The target is a DUF4340 domain-containing protein from Anaerolineae: MNELIEVTYTSDAGSILPELQWHEEIIVNEDAVTFLRNGKTPDTKVNAGTWNVQTDEKTLQALFSALKNVDCANIKRIEPTDPPDGGGTETYILRFADETTCSLYFDPGTSYENGDFVVKPVQNFMQALAFPPEALNRYID

The starting binder is a nanobody (VHH): QVQLQESGGGLVQPGGSLRLSCAASGSDVGNYDVGWYRQPPGKQREWVATIFKFGGTVYADSVKGRFAISRDNAKNTVYLQMNDLKPEDTAVYYCNAKGAGESSWGQGTQVTVSS

Folding the sequences together gives this model.
């Protein structure tokens, strides 16, 4: 059986000042949610850290239930015809027990046919998270 | 693709209050960092406040303690509550939604603070 075991969301800043550039991840398995944020320079203004994020079992089960039957072969990347200059990126990654993955990578202007079968459940899940107060502000100043 | 529409601007006396709304359509506003910016007459656009998609808020020094940014996901709207308004707050106010790979601006709403 090819069971879904992990969901990862990533986000990277686009073209902004180096000390403001961030990388953020939310990593979800059946037991826990981890949020991390990193800056990209030694003088970063980013509020960097790694935090456990509290969530209830019902919310975790809803995410995994929504994603367990996603047909990854039916998700098709659509390249933009005139991609925007700059901008950030996002990634949605489903990892299965046999180590196969279903990955949606969004650079500026990219979309995916049938991508909402992955994107919407993950976005709904992330909107329900209660982040620790010390993690809320992306920047120290 | 998110679309933004500002509203709630107007003419107000010094010391007064206004609440601006940034209504989003086409996508859920909770998936974006949303900022308010303003452009005073004859000046460059300047940042006012941001609400991050995961919940934190940050303000420019010139508005701390007077302005409050908030979000209502059920109404798909971000608000800027502006209290103790001063003539130097006179500007066109714009909201901006930033997601990875996307940045959208509204058309702006005029705020005029005048005796």

Residues are numbered sequentially along each chain, without an antibody scheme. Every structure and binding outcome here comes from prediction, and nothing has been measured.

The site spans strands, helices and loops. In the binder's CDR2, F54 sits among target Y9, I26, F35, M126 and F131, F52 and T57 meet the target loop from N137 to Y139, and K53 reaches target Y9 and E90. In CDR1, N31 hydrogen-bonds to target Q123 and Q127, and D33 pairs with target R138. In CDR3, A100 rests against target E90.

## Step 1: V58F

What happens if V58, a CDR2 residue with no lasting target contact, becomes phenylalanine? The edit is predicted to improve binding, and this design becomes the current lead. F58 lies against target Y139, while binder K64 gains a salt bridge to target D141. The ring probably spans a gap that valine cannot.

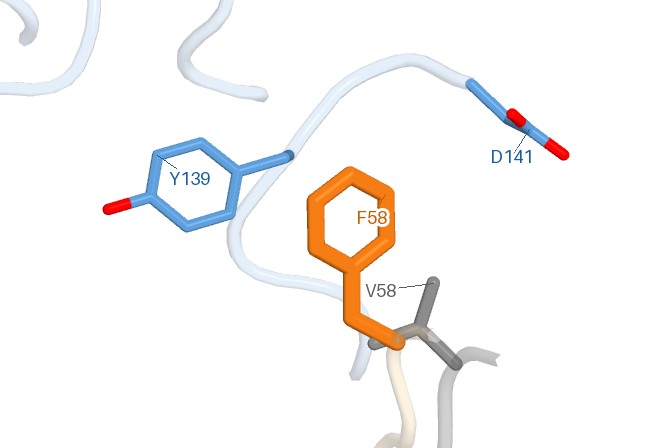
V58F, with the old side chain in gray, the new one in orange, and target Y139 and D141 in blue. Each close-up shows one of several predicted models, with close polar atoms joined by dashes; the text counts only contacts that most of the models share.

## Step 2: D28Y and N31S

In CDR1, D28 grazes target Q127, and N31 hydrogen-bonds to target Q123 and Q127. How do D28Y and N31S fare together? They are predicted to impair binding severely. No reliable pose emerges. Serine may be too short to reach both glutamines, though the bulky tyrosine could also be responsible.

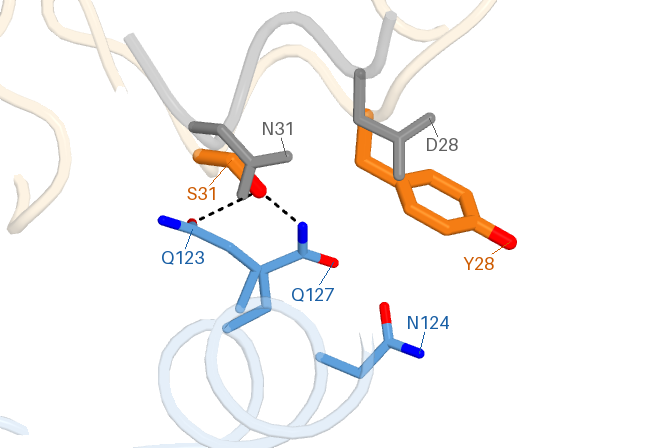
N31S and D28Y beside target Q123, N124 and Q127.

## Step 3: F54Y

Binder F54 nestles among target Y9, I26, F35, M126 and F131. What does adding a hydroxyl through F54Y do? This variant is predicted to bind much more weakly than the current lead. Y54 keeps target I26, F35 and F131 but loses Y9 and M126. In this pose the hydroxyl finds no hydrogen-bond partner, a likely cost in such greasy surroundings.

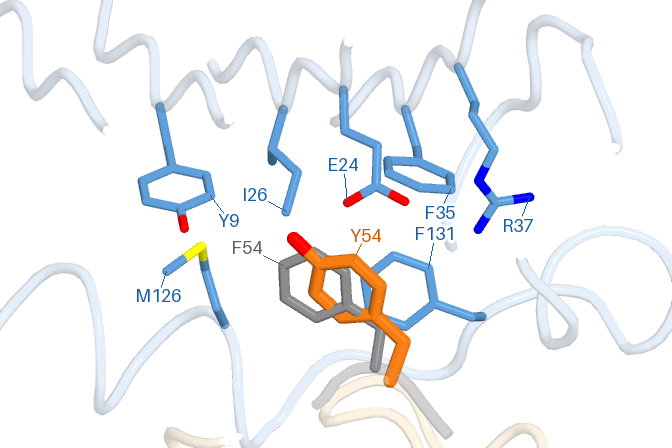
F54Y among target Y9, E24, I26, F35, M126 and F131.

## Step 4: G56P and G99E

G56 in CDR2 brushes target L136 and N137, while G99 in CDR3 has no regular partner. What follows from G56P with G99E? Much weaker binding is predicted, and the complex cannot be modelled with confidence. Glycine permits backbone shapes that other residues resist, proline especially, so either loop may be distorted.

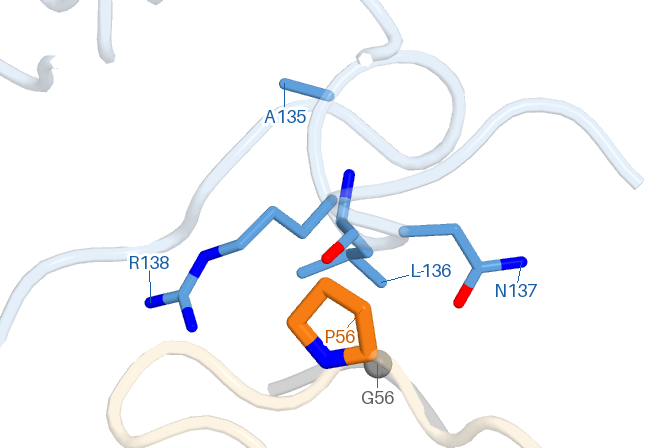
G56P laid onto the current lead's pose, near target A135, L136, N137 and R138.

## Step 5: D28R and G55N

Binder D28 and G55 only skim target Q127 and L136, respectively. Do D28R and G55N make a difference? The pair is predicted to impair binding greatly. R28 finds no stable partner, and N55 still only skims L136. Binder G56 gains a backbone hydrogen bond to target L136, but binder F54 loses target Y9, so CDR2 may sit less well.

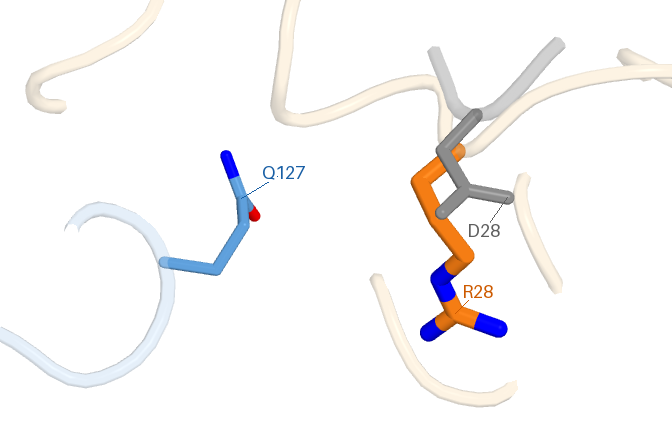
D28R beside target Q127.

## Step 6: F54D and G99F

Binder F54 fills the target's hydrophobic pocket, whereas G99 holds no steady contact. How does the design respond to F54D with G99F? It is predicted to bind far more weakly, with no trustworthy pose. Burying a carboxylate in place of a ring is the likeliest cause, although the CDR3 edit may contribute.

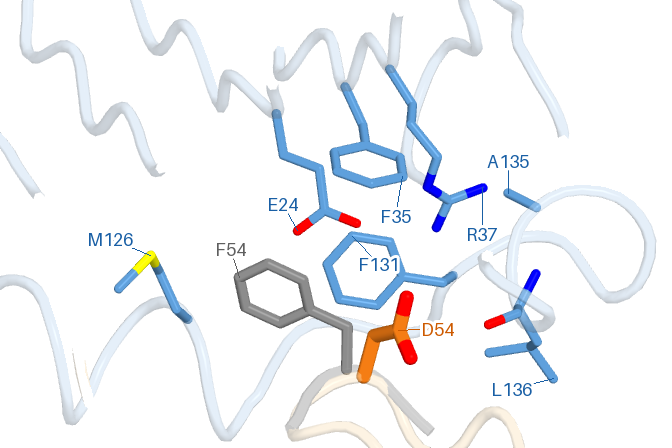
F54D placed on the current lead's pose, among target E24, F35, R37, M126 and F131.

## Step 7: N31R and D33A

In CDR1, N31 bonds to target Q123 and Q127, and D33 forms a salt bridge with target R138. What comes of N31R and D33A? These edits are predicted to impair binding sharply. The binder's placement becomes uncertain. Alanine cannot keep the salt bridge, and arginine may be too long for the glutamines, but the two effects cannot be separated.

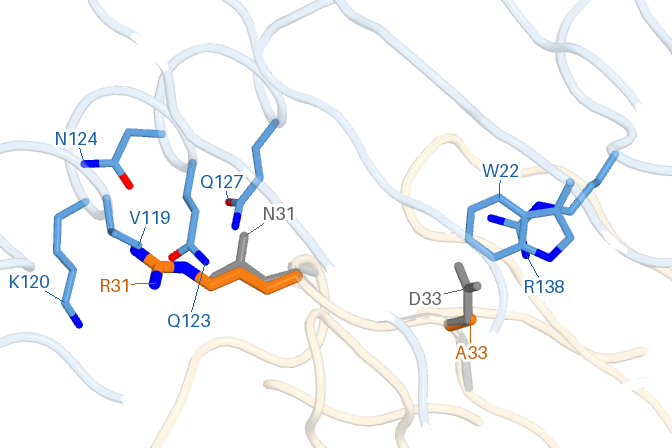
N31R and D33A overlaid on the current lead's pose, near target W22, Q123, Q127 and R138.

## Step 8: K53R and F58I

Binder K53 hydrogen-bonds to target Y9 and pairs with target E90, while F58 leans on target Y139. Where do K53R and F58I leave the design? Binding is predicted to be much weaker. R53 keeps the lysine's contacts, but I58 merely brushes target N137. Binder F54 also loses target Y9, and binder K64 its salt bridge. The missing ring at position 58 seems the likelier cause.

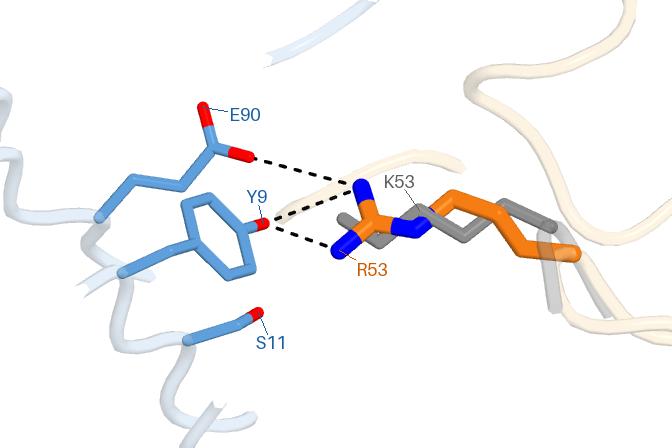
K53R with target Y9, S11 and E90.

## Step 9: G55I and G101N

G55 in CDR2 lightly touches target L136, as G101 in CDR3 does target G88, P108 and G109. What if they receive side chains through G55I and G101N? The variant is predicted to bind far more weakly. No dependable pose is available to explain this, though branched isoleucine might strain the CDR2 turn.

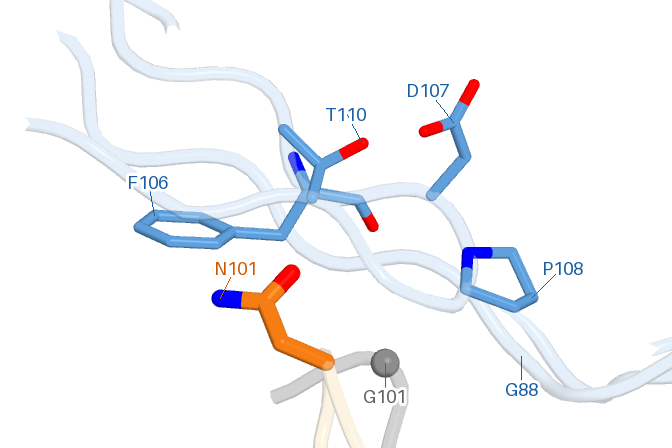
G101N laid onto the current lead's pose, near target G88, F106, D107 and P108.

## Step 10: F54Y and G101V

Binder F54 occupies the pocket around target F35 and F131, and G101 skirts target G88, P108 and G109. What does F54Y do alongside G101V? Together they are predicted to improve binding, and both enter the current lead.

V101 packs against target T89, E90, F106 and D107. Y54 hydrogen-bonds to target E24 and touches target F35, F131 and L136. Binder D28 gains a hydrogen bond to target Q127, G56 a backbone bond to target L136, and F58 a contact with target N137, while binder K53 and K64 lose their salt bridges. Only G101V separates this design from step 3, so valine makes the difference, perhaps by seating the binder where the hydroxyl has a partner. Whether tyrosine beats phenylalanine in this setting is untested.

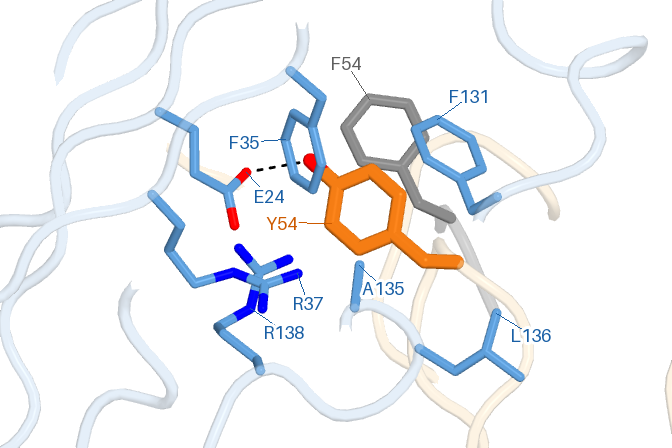
F54Y among target E24, F35, R37, F131 and L136.

## Step 11: E102Q

E102 in CDR3 makes no consistent target contact. Does removing its charge with E102Q matter? The edit is predicted to impair binding heavily. Q102 has no steady partner either, yet the pose shifts: binder D28 and G56 lose their hydrogen bonds, and F58 leaves target Y139. Local contacts do not explain this, though the charge may influence loop shape.

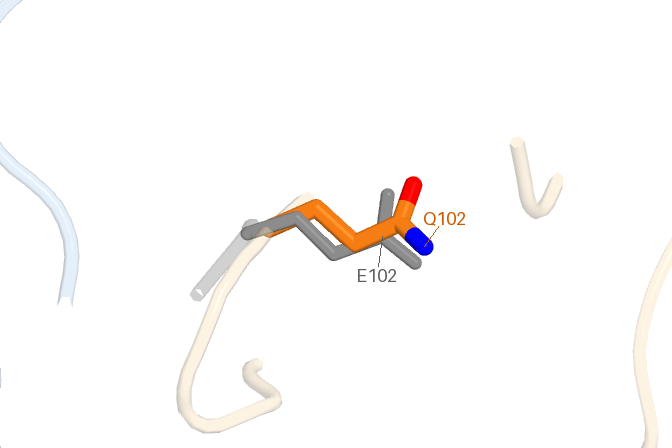
E102Q, with no target residue near enough to draw.

## Step 12: G56R

Binder G56 now shares a backbone hydrogen bond with target L136. What is the effect of G56R? Far weaker binding is predicted, without a convincing pose. The close approach of the two backbones probably leaves little room for a side chain.

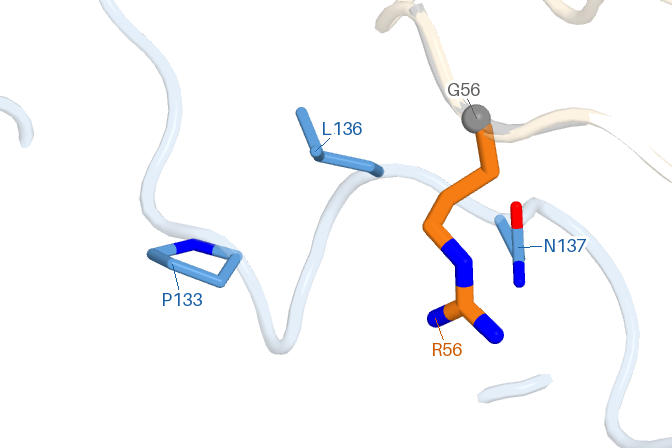
G56R placed on the current lead's pose, near target P133, L136 and N137.

## Step 13: F58Y

Binder F58 lies along target N137, Y139, I140 and D141. How does F58Y compare? It is predicted to bind more weakly than the current lead. Y58 touches and hydrogen-bonds to target D141 but gives up the other contacts. The new bond apparently does not repay the loss of broad packing.

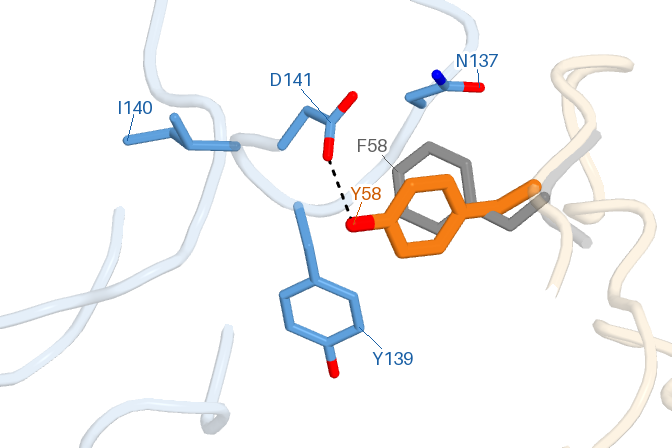
F58Y against target N137, Y139, I140 and D141.

## Step 14: D28S and K98F

D28 in CDR1 hydrogen-bonds to target Q127, while K98 in CDR3 has no settled contact. What do D28S and K98F bring? The design is predicted to bind more tightly and becomes the current lead. S28 preserves the hydrogen bond, and F98 reaches target I16 and W22, though binder A100 leaves target E90. The added hydrophobic contact plausibly explains the gain, but neither edit is tested alone.

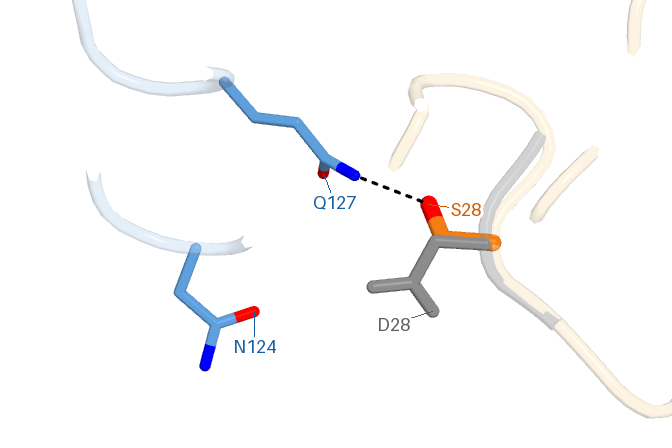
D28S beside target N124 and Q127.

## Step 15: G56Y and F98G

Binder G56 bonds to the backbone of target L136, and F98 covers target I16 and W22. What if G56Y adds one ring while F98G removes another? The exchange is predicted to impair binding drastically, and no clear pose results. Crowding at position 56 and lost packing at position 98 could each contribute.

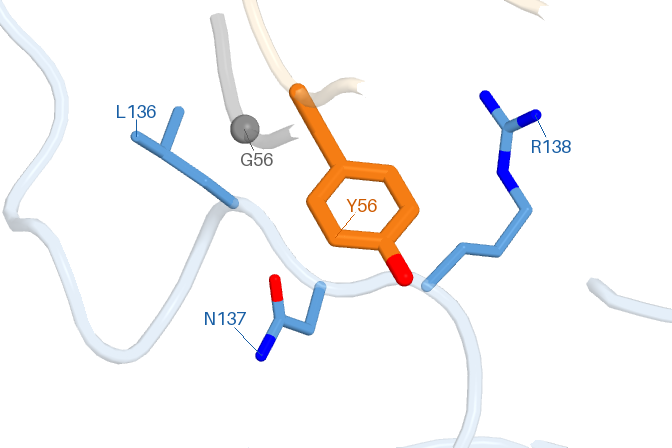
G56Y near target L136, N137 and R138.

## Step 16: G56R

With S28 and F98 in place, binder G56 still bonds to target L136. How does G56R fare in this setting? Again the variant is predicted to bind much more weakly, and its placement is unresolved. The added CDR3 packing seemingly cannot offset a disturbed CDR2.

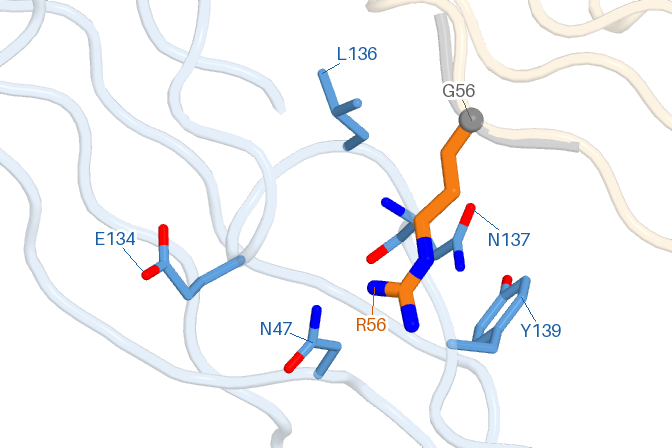
G56R overlaid on the current lead's pose, near target N47, E134, L136, N137 and Y139.

## Step 17: G56L

What about G56L, which puts an uncharged, hydrophobic side chain where the binder's glycine meets target L136? Leucine is also predicted to impair binding severely, leaving no credible pose. Since proline, arginine, tyrosine and leucine variants all fare alike, space or backbone geometry probably matters more here than side-chain chemistry.

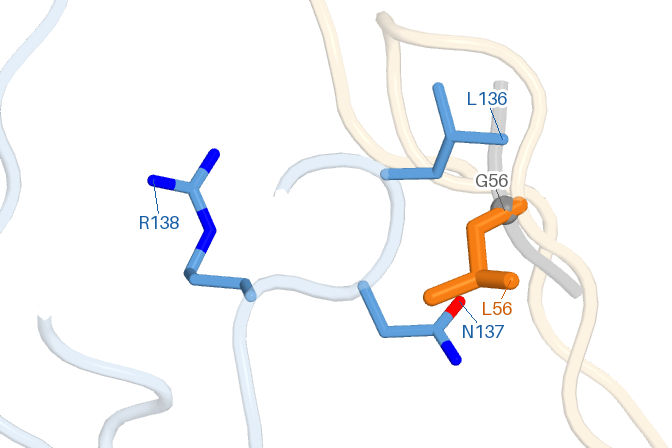
G56L laid onto the current lead's pose, near target L136, N137 and R138.

## Step 18: S28R and D33F

In CDR1, S28 hydrogen-bonds to target Q127, and D33 pairs with target R138. What results from S28R with D33F? The prediction is for much weaker binding, and the binder cannot be placed reliably. Phenylalanine cannot form the salt bridge, a likely cost, although arginine at position 28 may share the blame.

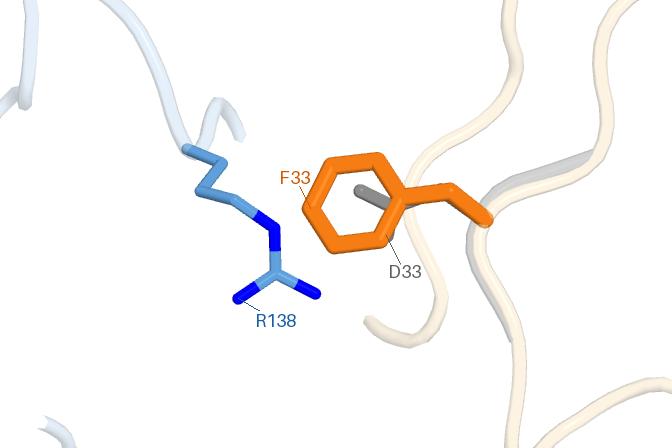
D33F placed on the current lead's pose, beside target R138.

## What the predictions favor

The best design carries D28S, F54Y, V58F, K98F and G101V, and is predicted to bind far more tightly than the start: QVQLQESGGGLVQPGGSLRLSCAASGSSVGNYDVGWYRQPPGKQREWVATIFKYGGTFYADSVKGRFAISRDNAKNTVYLQMNDLKPEDTAVYYCNAFGAVESSWGQGTQVTVSS

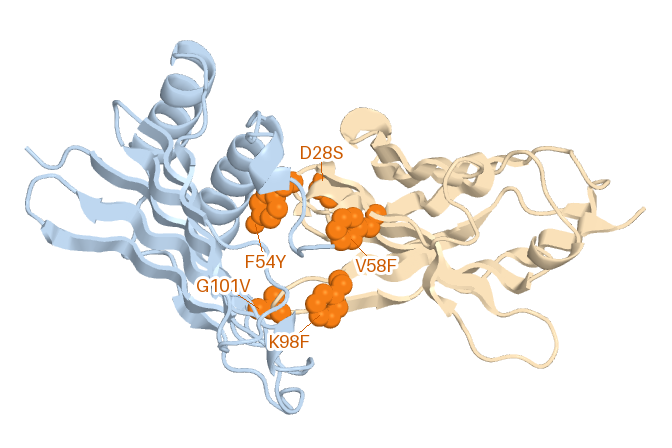
The whole final complex, with the target pale blue, the binder pale orange and side chains that differ from the start as orange spheres.

The predictions favor an aromatic CDR2. Binder F52 and F58 cover the target loop from N137 to D141, with phenylalanine preferred at position 58. Position 54 suits a ring against target F35 and F131, with tyrosine favored only alongside V101, where its hydroxyl reaches target E24. Binder K53 hydrogen-bonds to target Y9, while G56 and T57 make backbone bonds to target L136 and N137.

In CDR1 they favor compact polar side chains: S28 and N31 for the target's helical glutamines, and acidic D33 for target R138. In CDR3 they favor hydrophobic ones, with F98 on target I16 and W22, and V101 by target T89 and F106.

The clearest things to avoid are replacing binder G56, neutralizing E102 and trading the packing of F58 for a hydrogen bond. On the less direct evidence of paired edits, the predictions also disfavor aspartate at binder position 54, bulky residues at position 28, and replacing N31, D33, G55 or G99.